User: How does a small helical binder grip a surface that mixes exposed aromatic and sulfur-containing side chains with charged ones? The target is a PH domain-containing protein from Bacteria candidate phyla, possibly just one domain of it.

Target: MFSQGEREEVERWLRNFVTSHAKRESPRVEVVVAAEGPRDGRCYAVRLRLGERSAPSPGEEALELPFAEVAEGRSRMAWCEGLAARVRAMARELGEGGRGERKSA

Starting binder: MSEEKRRIARSLLAEAMRLHEELEAGKARDPREAVERIIRLLERIIEVLKGEEDEVEVIAKATVIAQAIRAKYPEFREEAKEVLKELEELQ

Co-folded model of the target and the binder:
């Protein structure tokens, strides 16, 4: 059951979770989460920013996490560990100056 | 504060994760007792980390377990909500 309050709670959890793992790799990183919620069947969209740079790069799609996947996955350790690894990789790429010039996902 | 508190918190978390894994695998002999023990372990983690430097990963994993309990065990929903509130206050 997903209420409006639960959706906001899940977004807050996601922001905190991604922030903690991203800052482990690069303390100055900022996390941007945009949510569309279940109304559209869309995703949370996640980017990491460091000054003018971002991961994924501005010309690439954000890390998209379907709402239902996050709401369910935040209660599963294996899912969370997978997300943390993706976030750390994004933060590492950002710290290395990657622009996504030749990269997709 | 102390390296010992960090070690204690991580040890408590390891035990909570072990019990949680048993619950998820359906291997707990007494699921209710396992959940009660997990909740006590999470409460001890909170107590140990109060006023401590940021143990981000411990808090994050404890939060995942508390969220799983809240979602799956209605009898413990209110206790899990309280634990989650306390974990959020540590952040």
């Amino acid at each position: 059951m997903f209420s409006q309050g639960e959706r906001e709670e899940v977004e807050r959890w996601l922001r905190n979770f991604v922030t903690s793992h991203a800052k482990r790799e690069s303390p100055r990183v900022e996390v941007v989460v945009a949510a569309e919620g279940p109304r559209d069947g869309r995703c949370y969209a996640v980017r990491l920013r460091l000054g003018e740079r971002s991961a994924p790069s501005p010309g690439e799609e954000a890390l998209e996490l379907p709402f239902a996947e996050v709401a369910e996955g935040r209660s599963r350790m294996a899912w969370c560990e997978g997300l943390a690894a993706r976030v750390r990789a994004m933060a590492r790429e950002l710290g290395e100056g990657g622009r996504g010039e030749r990269k997709s996902a | 504060m102390s390296e010992e508190k960090r070690r204690i918190a991580r040890s408590l978390l390891a035990e909570a994760m072990r019990l949680h894994e048993e619950l998820e695998a359906g291997k707990a002999r007494d699921p209710r007792e396992a959940v009660e023990r997990i909740i006590r372990l999470l409460e001890r983690i909170i107590e140990v980390l109060k006023g401590e430097e940021d143990e981000v990963e411990v808090i994050a994993k404890a939060t995942v377990i508390a969220q799983a309990i809240r979602a799956k065990y209605p009898e413990f929903r209110e206790e899990a909500k309280e634990v989650l509130k306390e974990l959020e206050e540590l952040q």

Expert: It has to cover the greasy groups while leaving the charges with water or a partner. The structures and binding effects here are all computed, and would take experiments to confirm.

At the start, the binder's third helix does most of the touching. Its Val64 lies against target Ser75, Arg76, Met77 and Cys80, while Glu57 and Arg70 form salt bridges with target Arg24 and Glu9. This design is the first baseline.

User: What does A68L+Q91M do?

Expert: It gives a far poorer predicted binder, and the baseline stays. Ala68, on helix 3, grazes target Ser75, and the terminal Gln91 grazes target Asn16. The variant has no reliable docked position. Leucine may be too bulky beside the serine, but the two swaps cannot be separated.

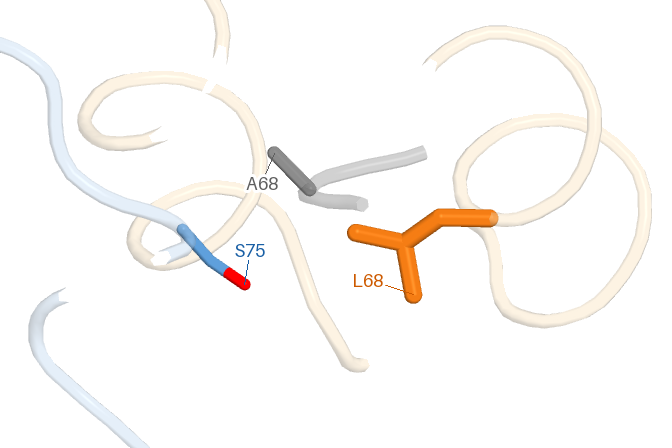
A68L near target Ser75, with the variant laid onto the earlier pose, the old side chain gray, the new one orange and target residues blue. The close-ups each come from a single predicted structure, whose polar contacts are dashed; the discussion ignores those that don't recur across predictions.

User: And V56N+A71V, both on helix 3?

Expert: This is a much poorer predicted binder, so neither swap is kept. Val56 rests against target Ser20, and Ala71 just reaches target Ser75. No convincing complex emerges afterward. Losing valine's nonpolar surface or crowding Ser75 could each be responsible.

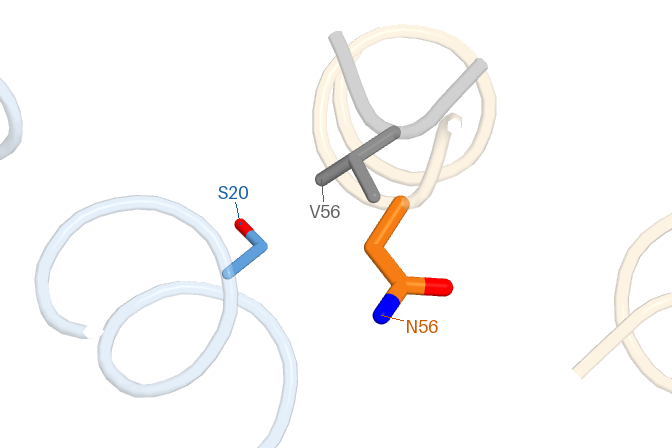
V56N beside target Ser20.

User: What about V56H+R70Y?

Expert: The pair makes a far poorer predicted binder and is dropped. Histidine puts a polar ring where valine meets target Ser20. Tyrosine removes Arg70's likely repulsion from target Arg74, but also the charge that pairs with target Glu9. With the docking uncertain, the cause remains open.

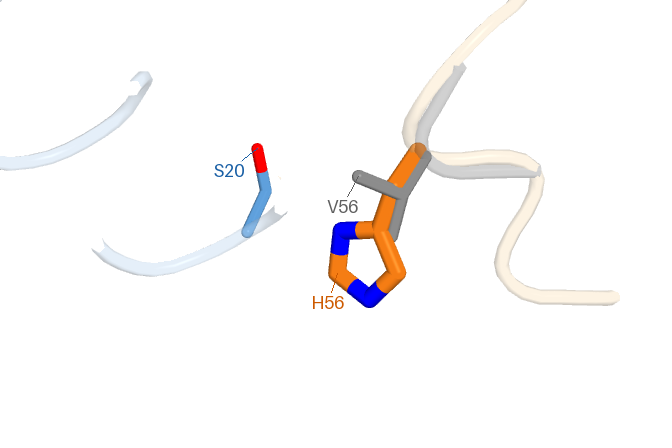
V56H near target Ser20, with the variant laid onto the earlier pose.

User: How does M1P+E22L fare?

Expert: It is a better predicted binder and becomes the baseline. Neither the first residue nor position 22, on helix 1, holds a contact with the target before or after. Elsewhere, binder Glu88 on helix 4 gains a salt bridge to target Arg12. The swaps may subtly shift the helices, though their own contacts explain nothing.

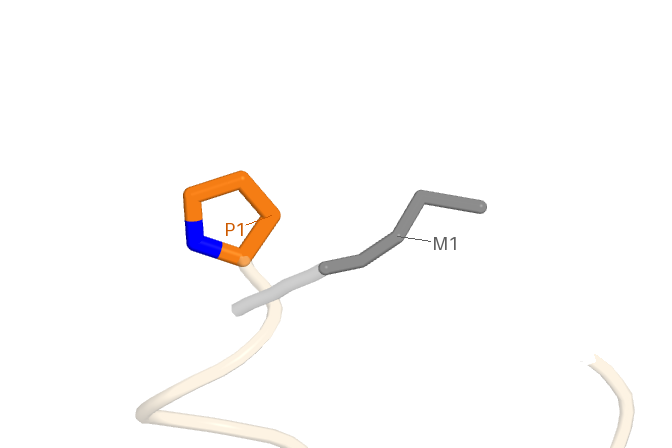
M1P, with the old binder laid onto the new pose and no target residue near enough to draw.

User: What happens with Q91N?

Expert: The result is a poorer predicted binder, so Gln91 stays. In the baseline, this last residue brushes target Asn16 and Ser20. Asparagine has the same amide on a side chain one carbon shorter, and brushes only Ser20. Reach seems to matter even for so light a contact.

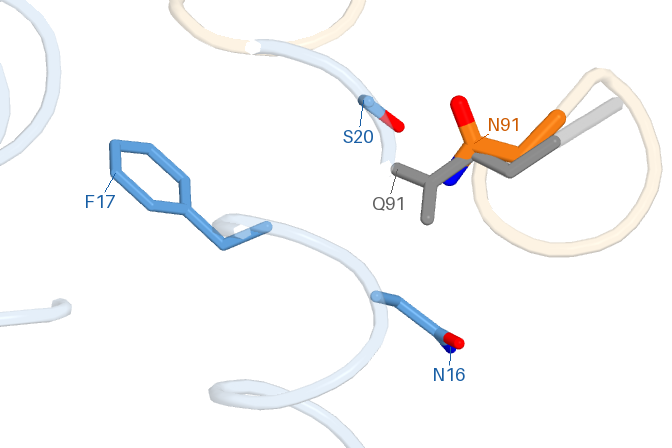
Q91N with target Asn16, Phe17 and Ser20.

User: And A60M, on helix 3?

Expert: That swap yields a better predicted binder and is carried forward. Alanine hardly reaches target Phe17 and His21, whereas methionine settles against both. Its long, flexible side chain suits aromatic rings and probably fills space that alanine leaves empty. The gain comes even though binder Gln67 loses its hydrogen bonding to target Arg74.

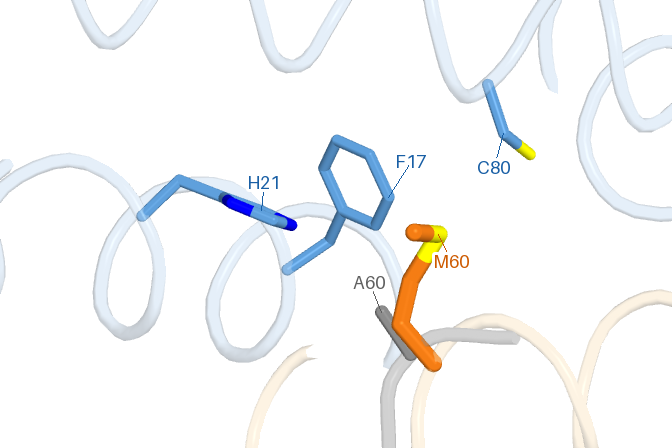
A60M with target Phe17, His21 and Cys80.

User: What comes of K61D+V64I?

Expert: A far poorer predicted binder, leaving the baseline unchanged. Both sit on helix 3, with Lys61 along target Met77 and Val64 nestled against target Ser75, Arg76, Met77 and Cys80. The variant cannot be placed with confidence. Aspartate gives up lysine's long carbon chain and brings negative charge near target Glu81, while isoleucine may overfill a snug site. Either could do the damage.

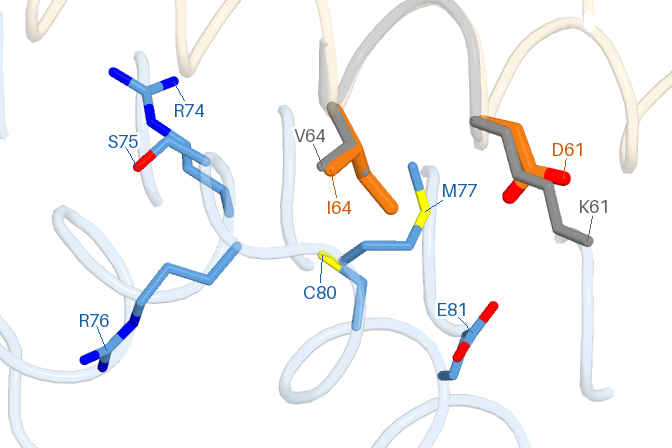
K61D+V64I with target residues including Ser75, Met77, Cys80 and Glu81, the variant laid onto the earlier pose.

User: How about E57D+K85A?

Expert: This variant is a better predicted binder and takes over as baseline. Glu57, on helix 3, by now only grazes target Arg24. The shorter aspartate lightly touches target His21 and Arg88 instead, and binder Met60 gains packing against target Cys80. Position 85, on helix 4, has no lasting target contact either way. An acid near Arg88 is plausibly favorable, but the credit belongs to the pair.

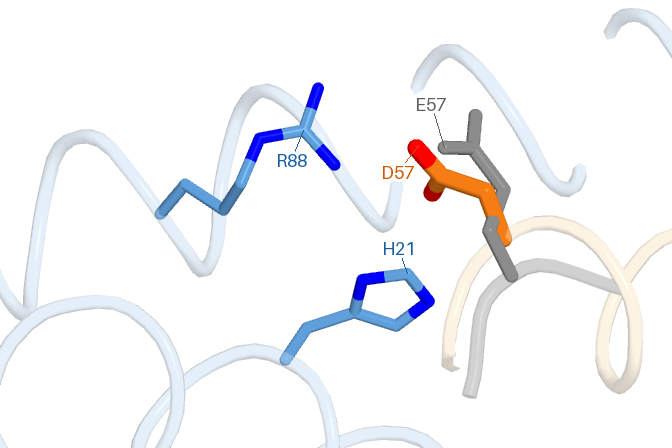
E57D with target His21 and Arg88.

User: What does V64N+R70K do?

Expert: It is a much poorer predicted binder and is set aside. No dependable pose remains. Lysine keeps the positive charge that Arg70 offers target Glu9. Asparagine is the sharper change, placing an amide where valine covers target Met77 and Cys80. Burying that polar group could be costly, though this pair alone cannot show it.

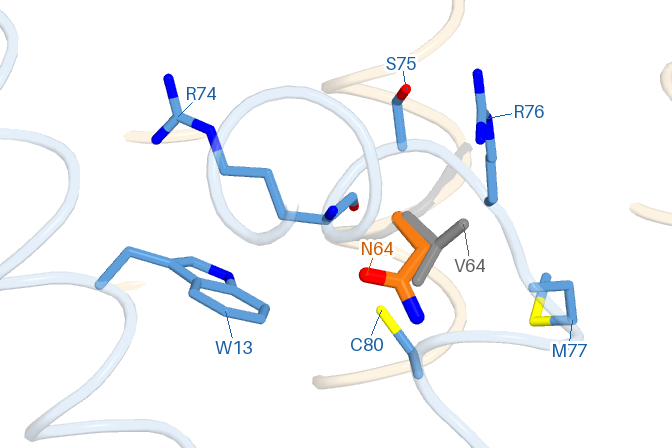
V64N with target residues including Ser75, Arg76, Met77 and Cys80, the variant laid onto the earlier pose.

User: And I8R+T63N?

Expert: Together they make a better predicted binder, the new baseline. Thr63, on helix 3, only skims target Trp13, while asparagine hydrogen-bonds to it. An amide oxygen is a natural partner for tryptophan's ring NH. Position 8, on helix 1, stays out of steady contact, so the new bond is the likelier explanation, although neither swap is tested alone.

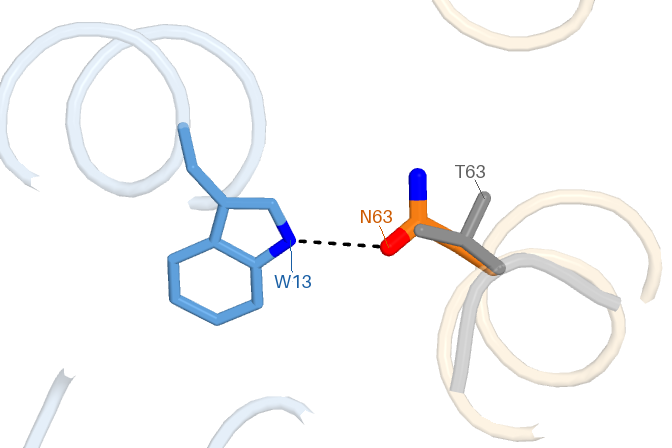
T63N beside target Trp13.

User: What about E52Y, in a loop?

Expert: It is about as good a predicted binder as the baseline, which stays. Neither glutamate nor tyrosine engages the target here, so the added ring apparently has nothing to cover.

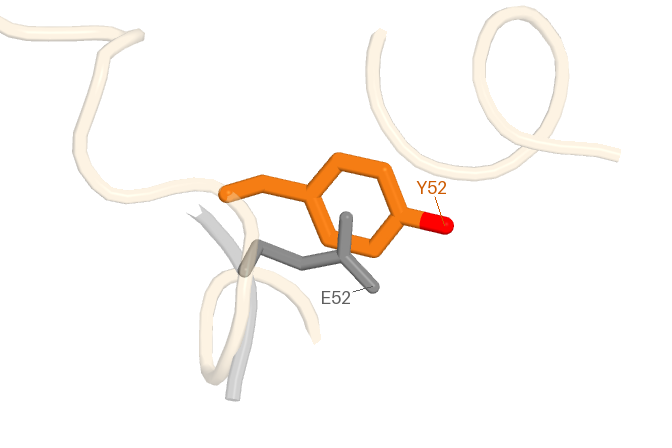
E52Y, with no target residue close enough to draw.

User: How does A9L+R70K turn out?

Expert: As a predicted binder it is roughly level, and is not adopted. Binder position 9, on helix 1, has no steady target contact. Lys70 makes a salt bridge to target Glu9 that Arg70 lacks in this baseline, but still sits near the positive target Arg74. Binder Met17 gains packing on target Met77 and Gln91 hydrogen-bonds to target Ser20, while Lys61 loses its bridge to target Glu81. These changes may cancel. Since lysine is tolerated here, V64N looks the likelier cause of the earlier V64N+R70K result.

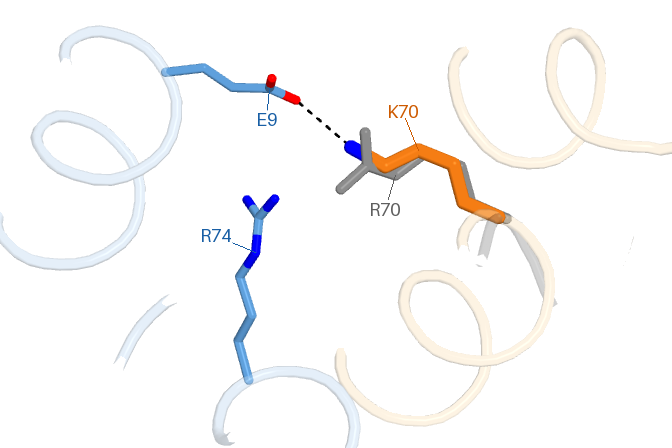
R70K with target Glu9 and Arg74.

User: And E36R+R40S, on helix 2?

Expert: The variant is neither a clearly better nor a clearly poorer predicted binder, so the baseline holds. Old and new side chains alike lack stable target contacts, which probably explains why rearranging these charges matters little.

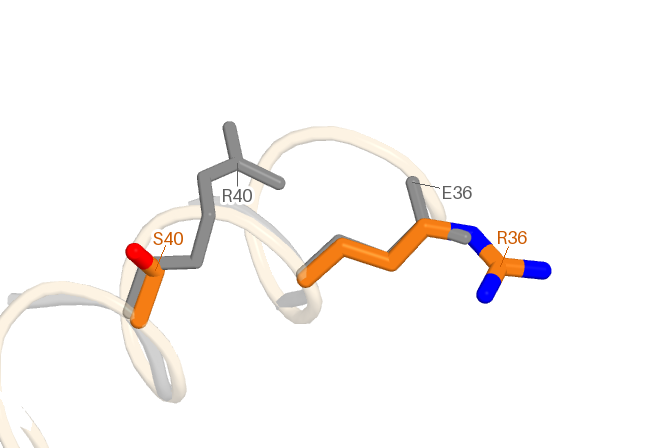
E36R+R40S, with no target residue within drawing range.

User: What does R10A+R40S change?

Expert: Little: it is a comparable predicted binder and is not kept. These arginines, on helices 1 and 2, do not hold the target, nor do their replacements. Binder Lys61 loses its salt bridge to target Glu81, suggesting that this bridge is dispensable.

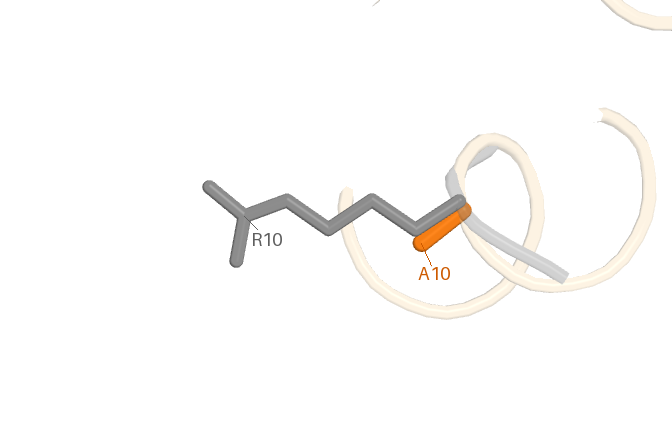
R10A, with no target residue near enough to show.

User: What about V56N+Q91W?

Expert: That is a poorer predicted binder, and both swaps are discarded. Val56 now lies against target Ser20, His21 and Arg24, and asparagine trades that packing for hydrogen bonding to Ser20, including its backbone. Trp91 spreads over target Trp13, Asn16 and Phe17, where glutamine only brushes Asn16 and Ser20. Meanwhile, binder Asp57 loses the salt bridge it makes with target Arg88 in this baseline. The new contacts seem not to repay the losses, though the blame cannot be assigned to one swap.

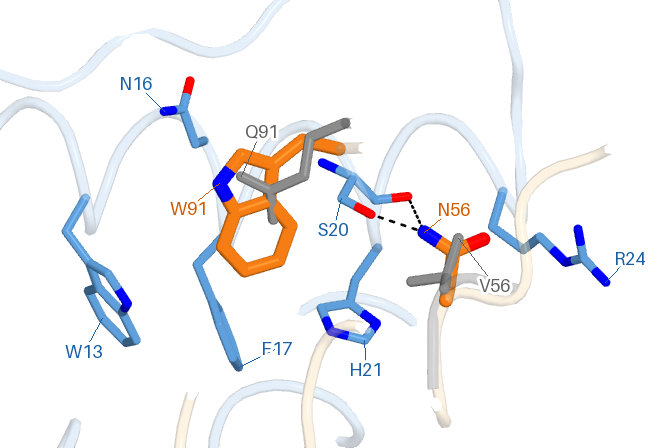
V56N+Q91W with target Trp13, Asn16, Phe17, Ser20, His21 and Arg24.

User: And H20Y+E33R?

Expert: It is an essentially equal predicted binder, so the baseline is retained. Binder positions 20 and 33, on helices 1 and 2, make no persistent target contact with either set of side chains.

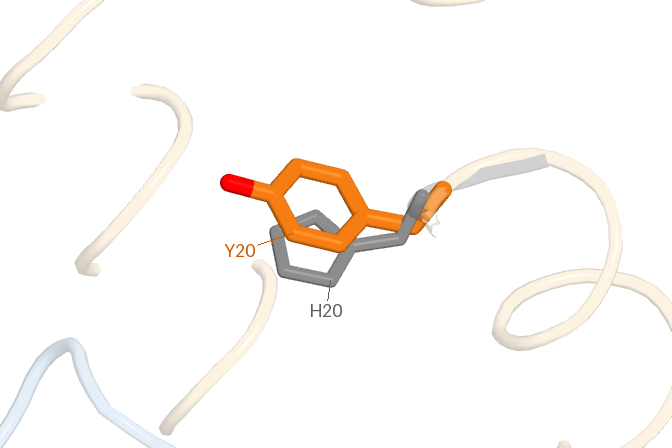
H20Y, with no target residue close enough to appear.

User: Which design comes out best overall?

Expert: The one carrying M1P+I8R+E22L+E57D+A60M+T63N+K85A. It is a far better predicted binder than the start, with a confidently modelled interface.

Final binder: PSEEKRRRARSLLAEAMRLHELLEAGKARDPREAVERIIRLLERIIEVLKGEEDEVDVIMKANVIAQAIRAKYPEFREEAKEVLAELEELQ

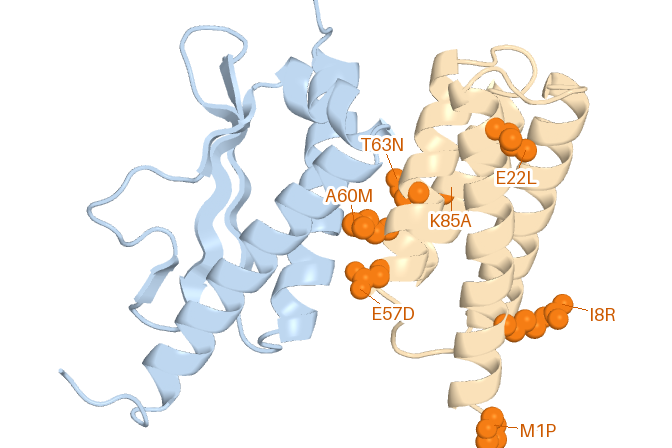
The whole final complex, with the target pale blue, the binder pale orange and side chains that differ from the start as orange spheres.

User: So what does this target want from a binder?

Expert: The predictions favor nonpolar side chains of well-matched size along helix 3. Binder Met60 covers target Phe17, His21, Cys80 and Glu81, and methionine there is the one gain traced to a single swap. Val64 fits the target's Ser75, Arg76, Met77 and Cys80 patch, Val56 lies on target Ser20, His21 and Arg24, and Lys61 runs along target Met77.

Around these, the favored design supplies polar partners: an amide at 63 for target Trp13, an acid at 57 for target Arg88, and Glu88 for target Arg12 and Asn16. Gln67 rests on target Arg74 and Ser75. Position 70 seems to accept arginine or lysine, despite the nearby target Arg74.

The predictions argue against shortening Gln91 to asparagine. They also caution against polar replacements at 56 or 64, isoleucine at 64, aspartate at 61, tyrosine at 70 and extra bulk at 68 or 71, although each of those is seen only alongside another swap. Changes away from the interface mostly leave predicted binding as it is, with M1P+E22L the exception.